Mutations in a minibinder against an Alkalihalobacillus phosphatase

The target was a phosphatase from Alkalihalobacillus, possibly a single domain of it.

Target sequence: MSKTHILFICTGNTCRSPLAEILLKEKAGSQFDVQSAGIYAFPGSPASAGTTEVLEKRNLKADEHLSQALTLDLVDWADVVLTMTESHRQQLISQYPEHEIKTYSLTSFVEEVGDISDPFGGPVEVYEQTAQQLEYLLHKLIKKLT

Starting binder sequence: QRSREEMRRLMQEMWQEAIAEIDRQGGPSPEQQEIMQRMRQVYRNFRGEASLEEFEAAFAEFLAQ

Backbone model:
Amino acid sequence: MSKTHILFICTGNTCRSPLAEILLKEKAGSQFDVQSAGIYAFPGSPASAGTTEVLEKRNLKADEHLSQALTLDLVDWADVVLTMTESHRQQLISQYPEHEIKTYSLTSFVEEVGDISDPFGGPVEVYEQTAQQLEYLLHKLIKKLT
Amino acid sequence: QRSREEMRRLMQEMWQEAIAEIDRQGGPSPEQQEIMQRMRQVYRNFRGEASLEEFEAAFAEFLAQ
């Protein structure tokens, strides 16, 4: 039986969406194939230092992550597209209107409110808050889809 | 003198700042999109210090929008 394909989206694919990808792979990689991309990503960038640090505290590595730009092929590959913010969702649907039905903000998909704020430029404590928020939401995601 | 690796890292850092700005404003303006395309082209066609200087100038233009 094939795994459910999950695509996480943020703007640059260096802070939030790689964090979500790696956390979900750790928590449920037997059930999901997971990728991430950025709407305006600069291809080939490593995960940010803050993202790497909070993952290392969890004994997880980000050293293989390289940012990738959102493409139609990635959206087609996904069974569900989950964005870090509602603004990301609106931007993605504007570019790929035919994929609206599979595209949600992560928070709304799991029946929560709000957005996952960009930790970029903040201290590691802000990245840690983002990681904790994602862990909570990903727990709900796993329960919803399994 | 900066190595190629260091110059590439500096350009990536400026790009991350541009992304943070775009995220705060809910997406790029048409002018910002054009500038970002130019920044990508400069990075792709990297030629050393001149490319870094060109990238820095484009980033300053981006911030002025």

All structures and effects described here were computed, with each prediction judged at the binding interface, and none was measured.

The first variant, I19R + R40M, was predicted to be harmful, and gave no reliable bound structure. In the starting design, I19 in helix 1 lay against target T11 and G12, and R40 in helix 2 against target F42. A long, charged arginine may have fitted poorly where isoleucine had been, but the two mutations were not separated. The starting design remained the template, the design on which further mutations were made.

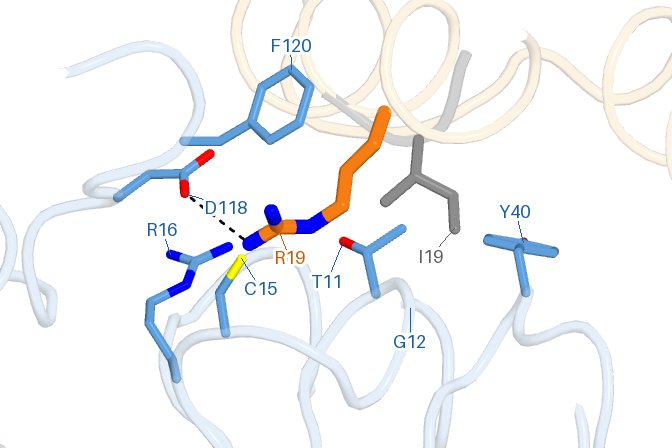
I19R, with the old side chain gray, the new one orange, and target residues including T11, G12 and R16 blue. Each close-up shows one of several predicted models, with close polar atoms joined by dashes; some don't hold up in repeat predictions, and the text doesn't count them.

G27Y was expected to reduce affinity. G27, in the loop after helix 1, had only grazed target Q91, and with tyrosine there the binder could not be placed with confidence. The loop may have needed glycine's backbone freedom, or lacked room for a ring.

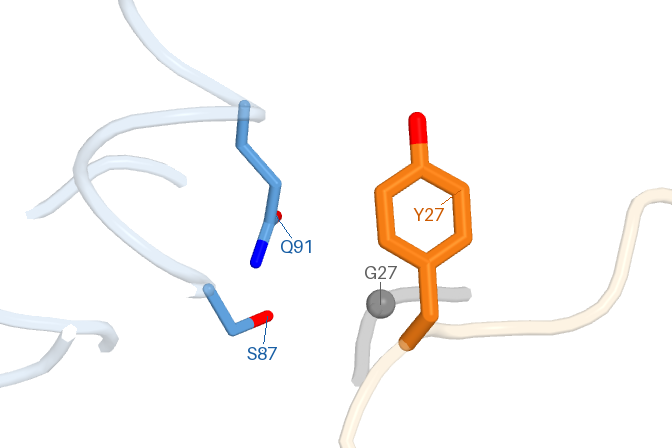
G27Y with target S87 and Q91.

For Q16A + Y43Q, the predicted effect was positive. Alanine at binder position 16 gave up a hydrogen bond to target T14 but stayed against target F120, while Q43, like the tyrosine before it, rested on target F42. Binder R8 gained a hydrogen bond to the backbone of target P43, and binder M11 met F42 as R40 drew away from it. Smaller side chains may have let the helices settle differently. This variant became the template.

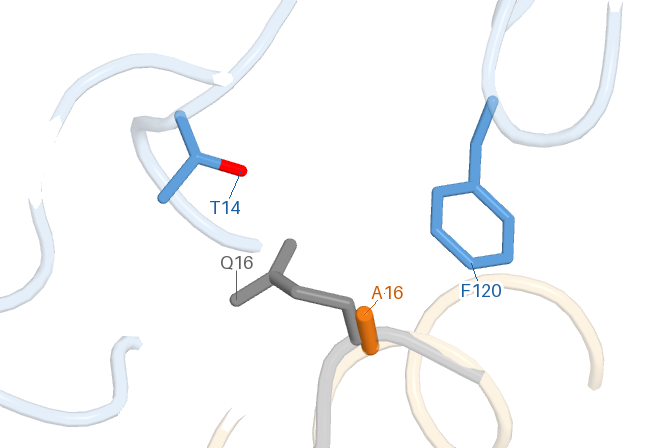
Q16A with target T14 and F120.

Q37E was predicted to be harmful and was dropped. Neither residue at this helix 2 position made lasting contact with the target, and binder R40 even gained packing on target Y40. The contacts did not explain the result.

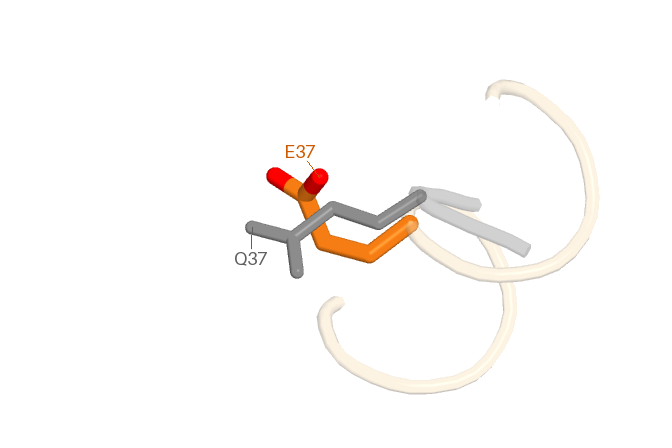
Q37E, with no target residue near enough to draw.

The predicted effect of A20Y + I22T, both in helix 1, was negative. Tyrosine still lay on target F120, but threonine only brushed target T11, where isoleucine had covered both T11 and Y40. Binder I19 also lost Y40, and binder D23, though now packed against T11, lost its hydrogen bond to target H88. Either the thinner nonpolar cover at 22 or the added bulk at 20 could have been responsible.

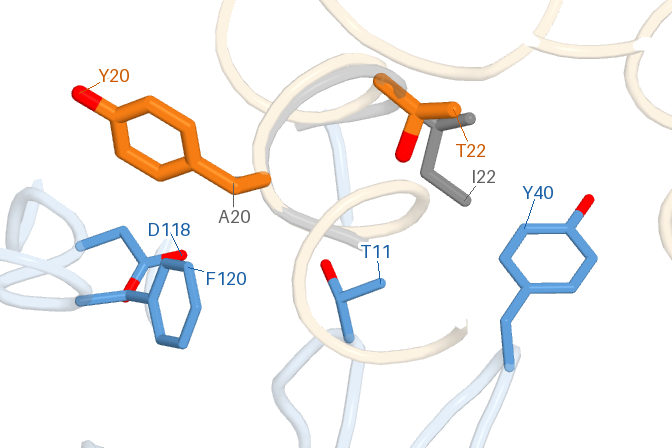
A20Y and I22T with target T11, Y40, D118 and F120.

W15F + G26T was expected to reduce affinity sharply, and no dependable complex emerged. W15 in helix 1 had spanned target Y40, A41 and F42 and hydrogen-bonded to the Y40 backbone, which a phenylalanine side chain could not do. The backbone of loop residue G26 had bonded to target S87, in a conformation that branched threonine may have resisted. Neither mutation could be blamed alone.

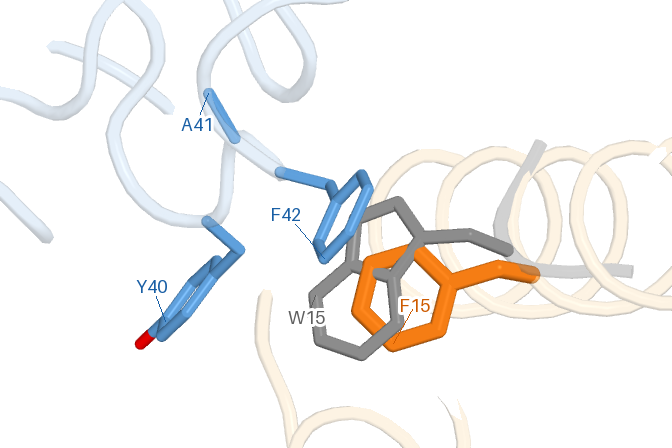
W15F with target Y40, A41 and F42.

R8M + W15Y was predicted to be helpful. Tyrosine kept the hydrogen bond to the target Y40 backbone and the packing on target F42, though it covered less surface than tryptophan. M8 gave up arginine's bond to target P43. Binder E17, D23 and Q33 gained packing on target F120, T11 and Y40 respectively, while binder M11 and M36 lost contacts. The benefit may have come from this resettling, and both mutations entered the template.

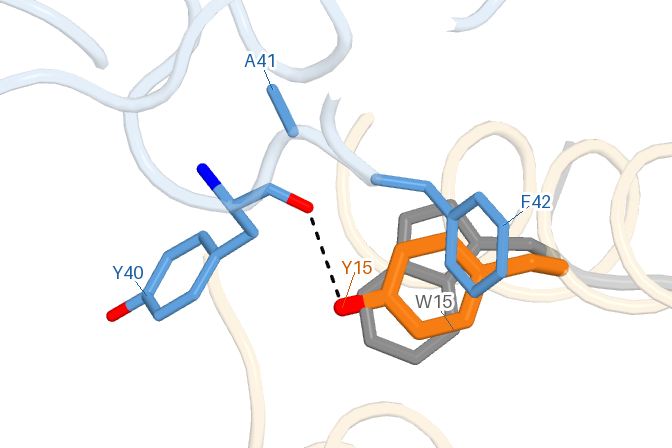
W15Y with target Y40, A41 and F42.

With E49Q, the predicted effect was negative. This helix 3 position had no regular contact with the target before or after, but binder F55 in the same helix lost its packing on target F42. Removing the charge may have shifted the helix, an indirect explanation at best.

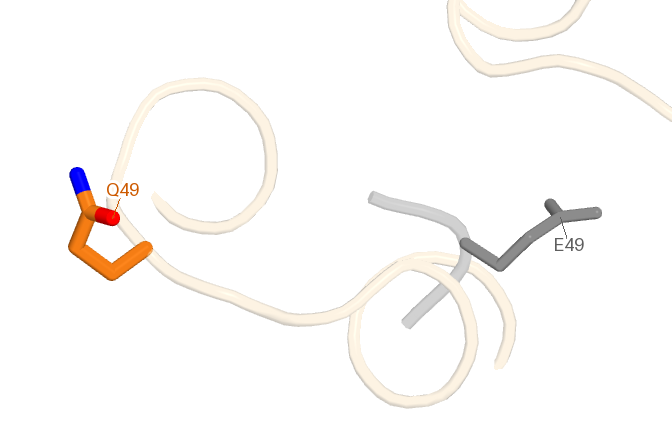
E49Q, with the old binder laid onto the new pose and no target residue near enough to draw.

R4P + R40L + Q41A was predicted to be harmless but no improvement, so the template stood. Binder R40 had only skimmed target Y40, A41 and F42, whereas leucine packed against F42, as did binder M8. Binder positions 4 and 41 stayed clear of the target. The added nonpolar contact brought no net gain in this combination.

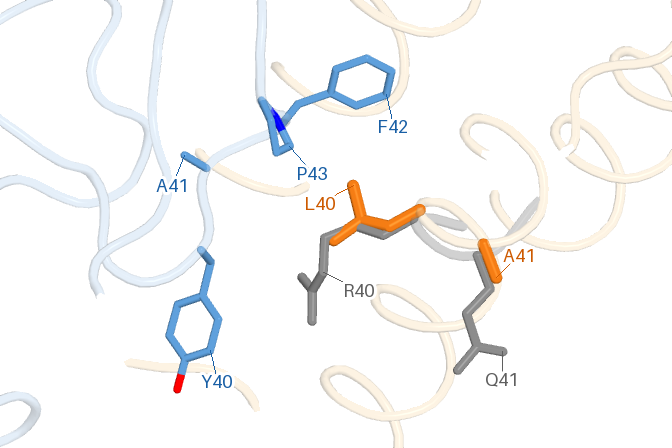
R40L and Q41A with target Y40, A41, F42 and P43.

I19V + A20S + P28T had a strongly negative predicted effect. Valine reached only target T11, where isoleucine had also touched G12 and Y40. Serine stayed on target F120, and T28 kept proline's packing on target Y40 while adding a hydrogen bond to it. That bond did not rescue the variant. Serine's weaker helix preference and the loss of a rigid loop proline were plausible costs, but none of the three mutations was isolated.

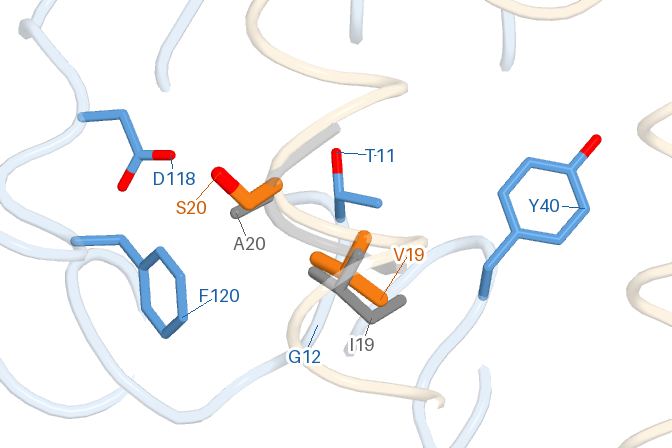
I19V and A20S with target T11, G12, Y40, D118 and F120.

I19A was expected to leave affinity about unchanged and was not kept. Alanine hardly reached target T11 and Y40. Binder Y15 traded its hydrogen bond for packing on Y40, binder M8 and M11 met target F42, and binder E17 and I22 lost target F120 and T11 respectively. The interface apparently could redistribute its packing, which made the smaller side chain at 19 a less likely cause of the preceding variant's decline.

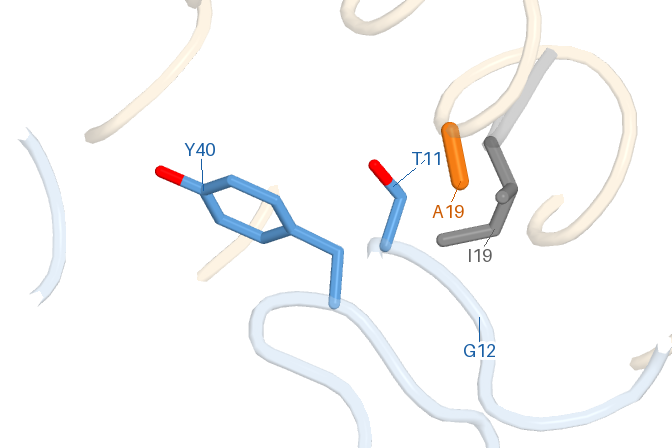
I19A with target T11, G12 and Y40.

R40L alone was predicted to be very harmful. Leucine packed on target F42 and P43, and binder M11, M36 and Q43 gained contacts. However, binder I22 lost target T11, Q33 lost target Y40, and F55 lost target F42. Local gains seemed to come at the expense of the wider fit. Since the same leucine had been tolerated alongside R4P + Q41A, its effect evidently depended on other binder residues.

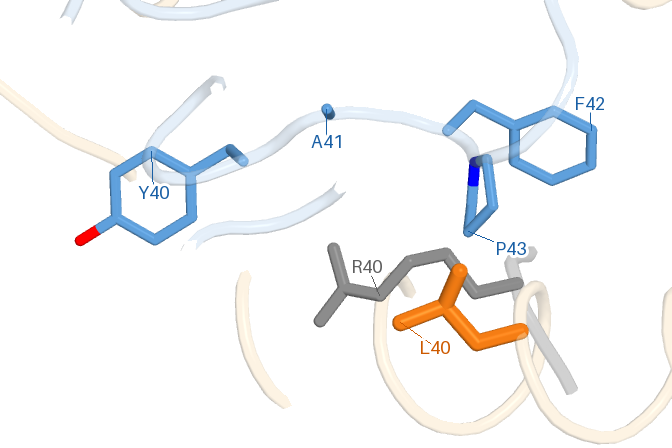
R40L with target Y40, A41, F42 and P43.

The predicted effect of E5A + I19A was neutral, and the template was retained. Position 5, early in helix 1, lay away from the target. Much as before, A19 made only marginal contact, binder M8 and M11 moved onto target F42, and binder Y15 exchanged its hydrogen bond for packing. The large side chain at 19 again appeared dispensable.

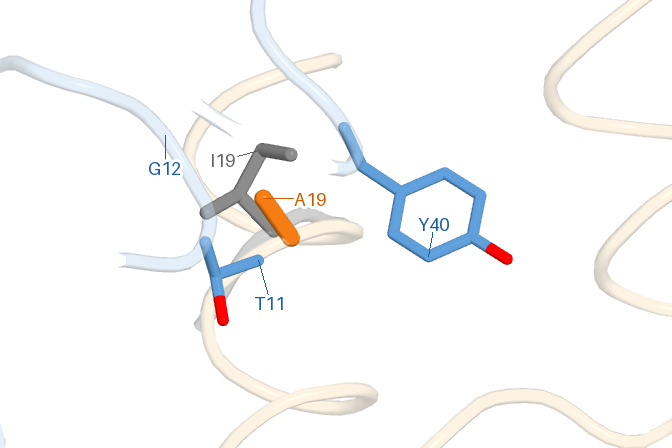
I19A with target T11, G12 and Y40.

M36V + F55K was expected to reduce affinity greatly, and the binding mode became uncertain. M36 in helix 2 had made slight contact with target Y40, while F55 in helix 3 had rested on target F42. Lysine replaced that aromatic partner with a charge, and valine is less suited to helices than methionine. Either could have disturbed the binder's fold as well as the interface.

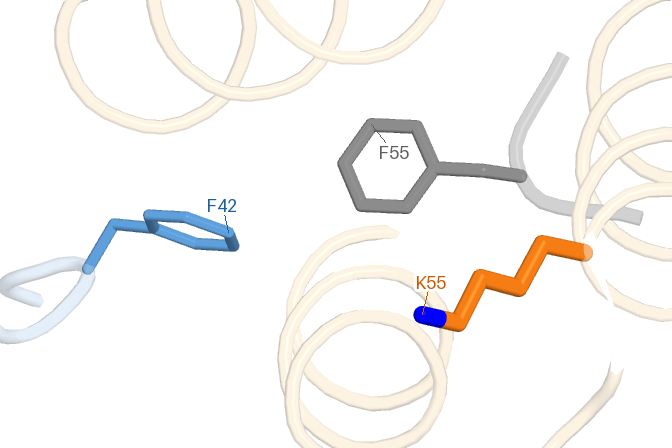
F55K with target F42, the variant laid onto the earlier design's pose.

Q33L + R40L + Q41A, all in helix 2, was expected to enhance affinity. L33 took over glutamine's place on target Y40, L40 packed on target F42, and binder A41 remained out of contact. Each aromatic ring thus had a leucine partner, without the losses elsewhere seen for R40L alone. Q41A was common to both variants that tolerated L40 and may have helped accommodate it. The advantage over R4P + R40L + Q41A could have come from L33 or from avoiding the proline. This variant became the template.

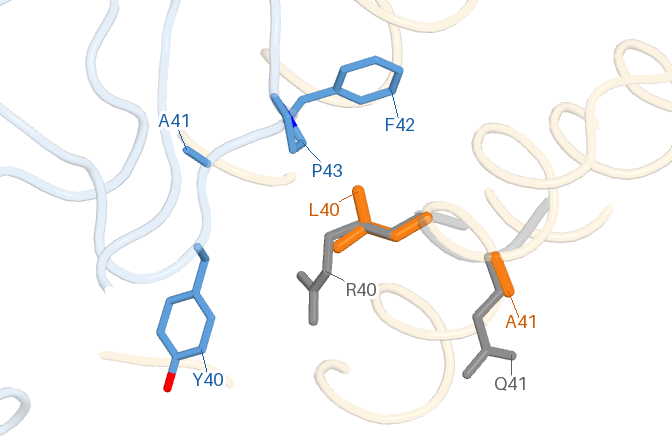
R40L and Q41A with target Y40, A41, F42 and P43.

For M11F + D23E + P28L, the predicted effect was strongly negative. F11 stayed on target F42 and L28 on target Y40. E23 kept aspartate's hydrogen bonds to target T11 and H88 and its salt bridge to target R16, still near the like charge of target D118. Yet it no longer packed on T11, and neighbouring binder I22 lost both T11 and Y40. The longer acid or the altered loop may have displaced the end of helix 1.

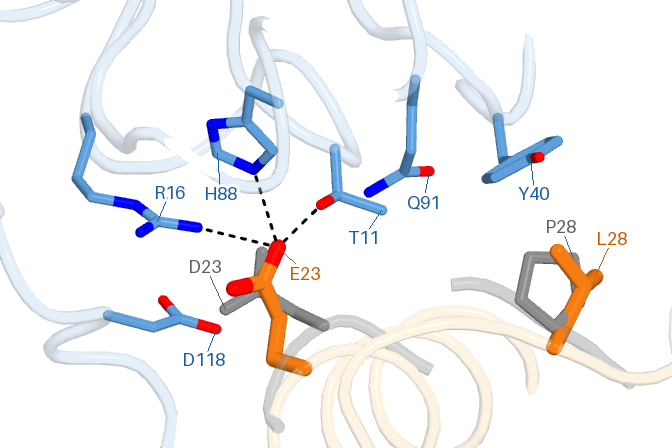
D23E and P28L with target T11, R16, Y40, H88, Q91 and D118.

A18V was predicted to be helpful and joined the template. Neither side chain at this helix 1 position held contact with the target, so valine may have acted through packing within the binder. Binder M36 gained target Y40, and binder Q43 bonded to the backbone of target P43. Binder Y15 lost its hydrogen bond to the Y40 backbone, again suggesting that this bond was not essential.

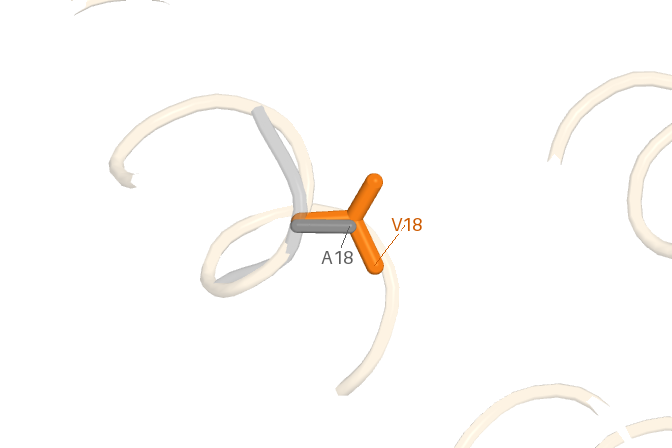
A18V, with no target residue near enough to draw.

E5A + E31K + M36I was predicted to be harmless, with no benefit, and was set aside. Binder positions 5 and 31 did not engage the target, and I36 reached target Y40 less well than methionine. Possibly in compensation, binder M11 met target F42, Y15 regained its hydrogen bond, and the G26 backbone bonded to target S87.

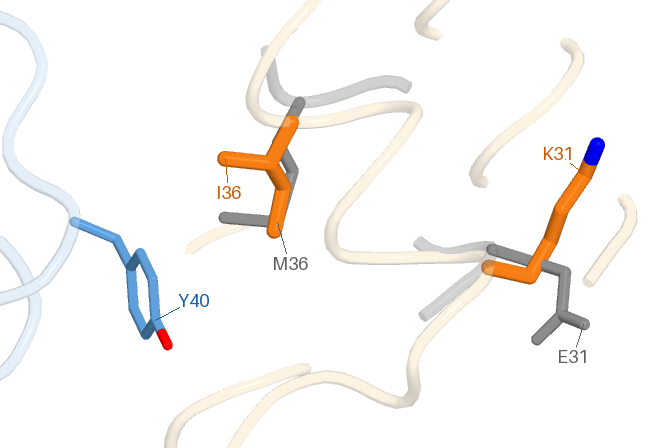
M36I and E31K with target Y40.

M7I had a neutral predicted effect and was not adopted. Both side chains at this helix 1 position stayed off the target, and new packing of binder M11 on target F42 made no appreciable difference.

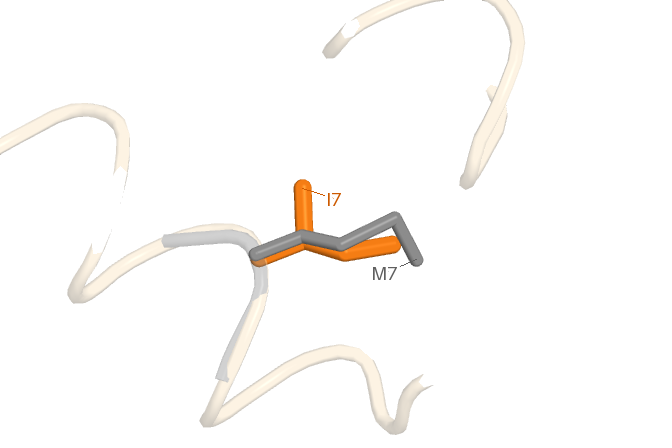
M7I, with no target residue near enough to draw.

The best design was therefore the template carrying R8M + W15Y + Q16A + A18V + Q33L + R40L + Q41A + Y43Q. Its interface was confidently modelled, and it was predicted to bind far better than the starting design.

Final binder sequence: QRSREEMMRLMQEMYAEVIAEIDRQGGPSPEQLEIMQRMLAVQRNFRGEASLEEFEAAFAEFLAQ

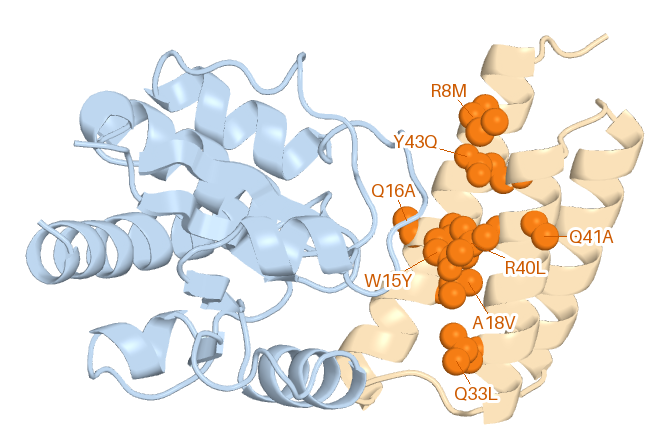
The final complex, with the target pale blue, the binder pale orange, and side chains that differ from the start as orange spheres.

The predictions favored a binder that covered three aromatic residues in the target's loops, largely with nonpolar surface. Target F42 was met by binder Q12, Y15, L40, Q43 and F55, and target Y40 by binder I19, I22, P28, L33 and M36. Target F120 lay against binder A16, E17 and A20, where the two small alanines sufficed. The main polar anchor was binder D23, a short acid bonded to target T11, H88 and R16. Backbone hydrogen bonds, from binder G26 to target Q91 and from binder Q43 to target P43, varied more between designs.

The favored side chains were an aromatic at binder position 15, nonpolar residues at 22, 33 and 55, and the original glycines and proline at 26 to 28. Position 19 tolerated alanine, valine at 18 helped indirectly, and leucine at 40 was favored only in combination with other mutations. The predictions argued against tyrosine at 27 and against the charge changes Q37E and E49Q, although the latter two lay outside the interface. With less certainty, because the mutations came in groups, they also disfavored a positive charge at 19 or 55, replacing alanine at 20, and lengthening the acid at 23.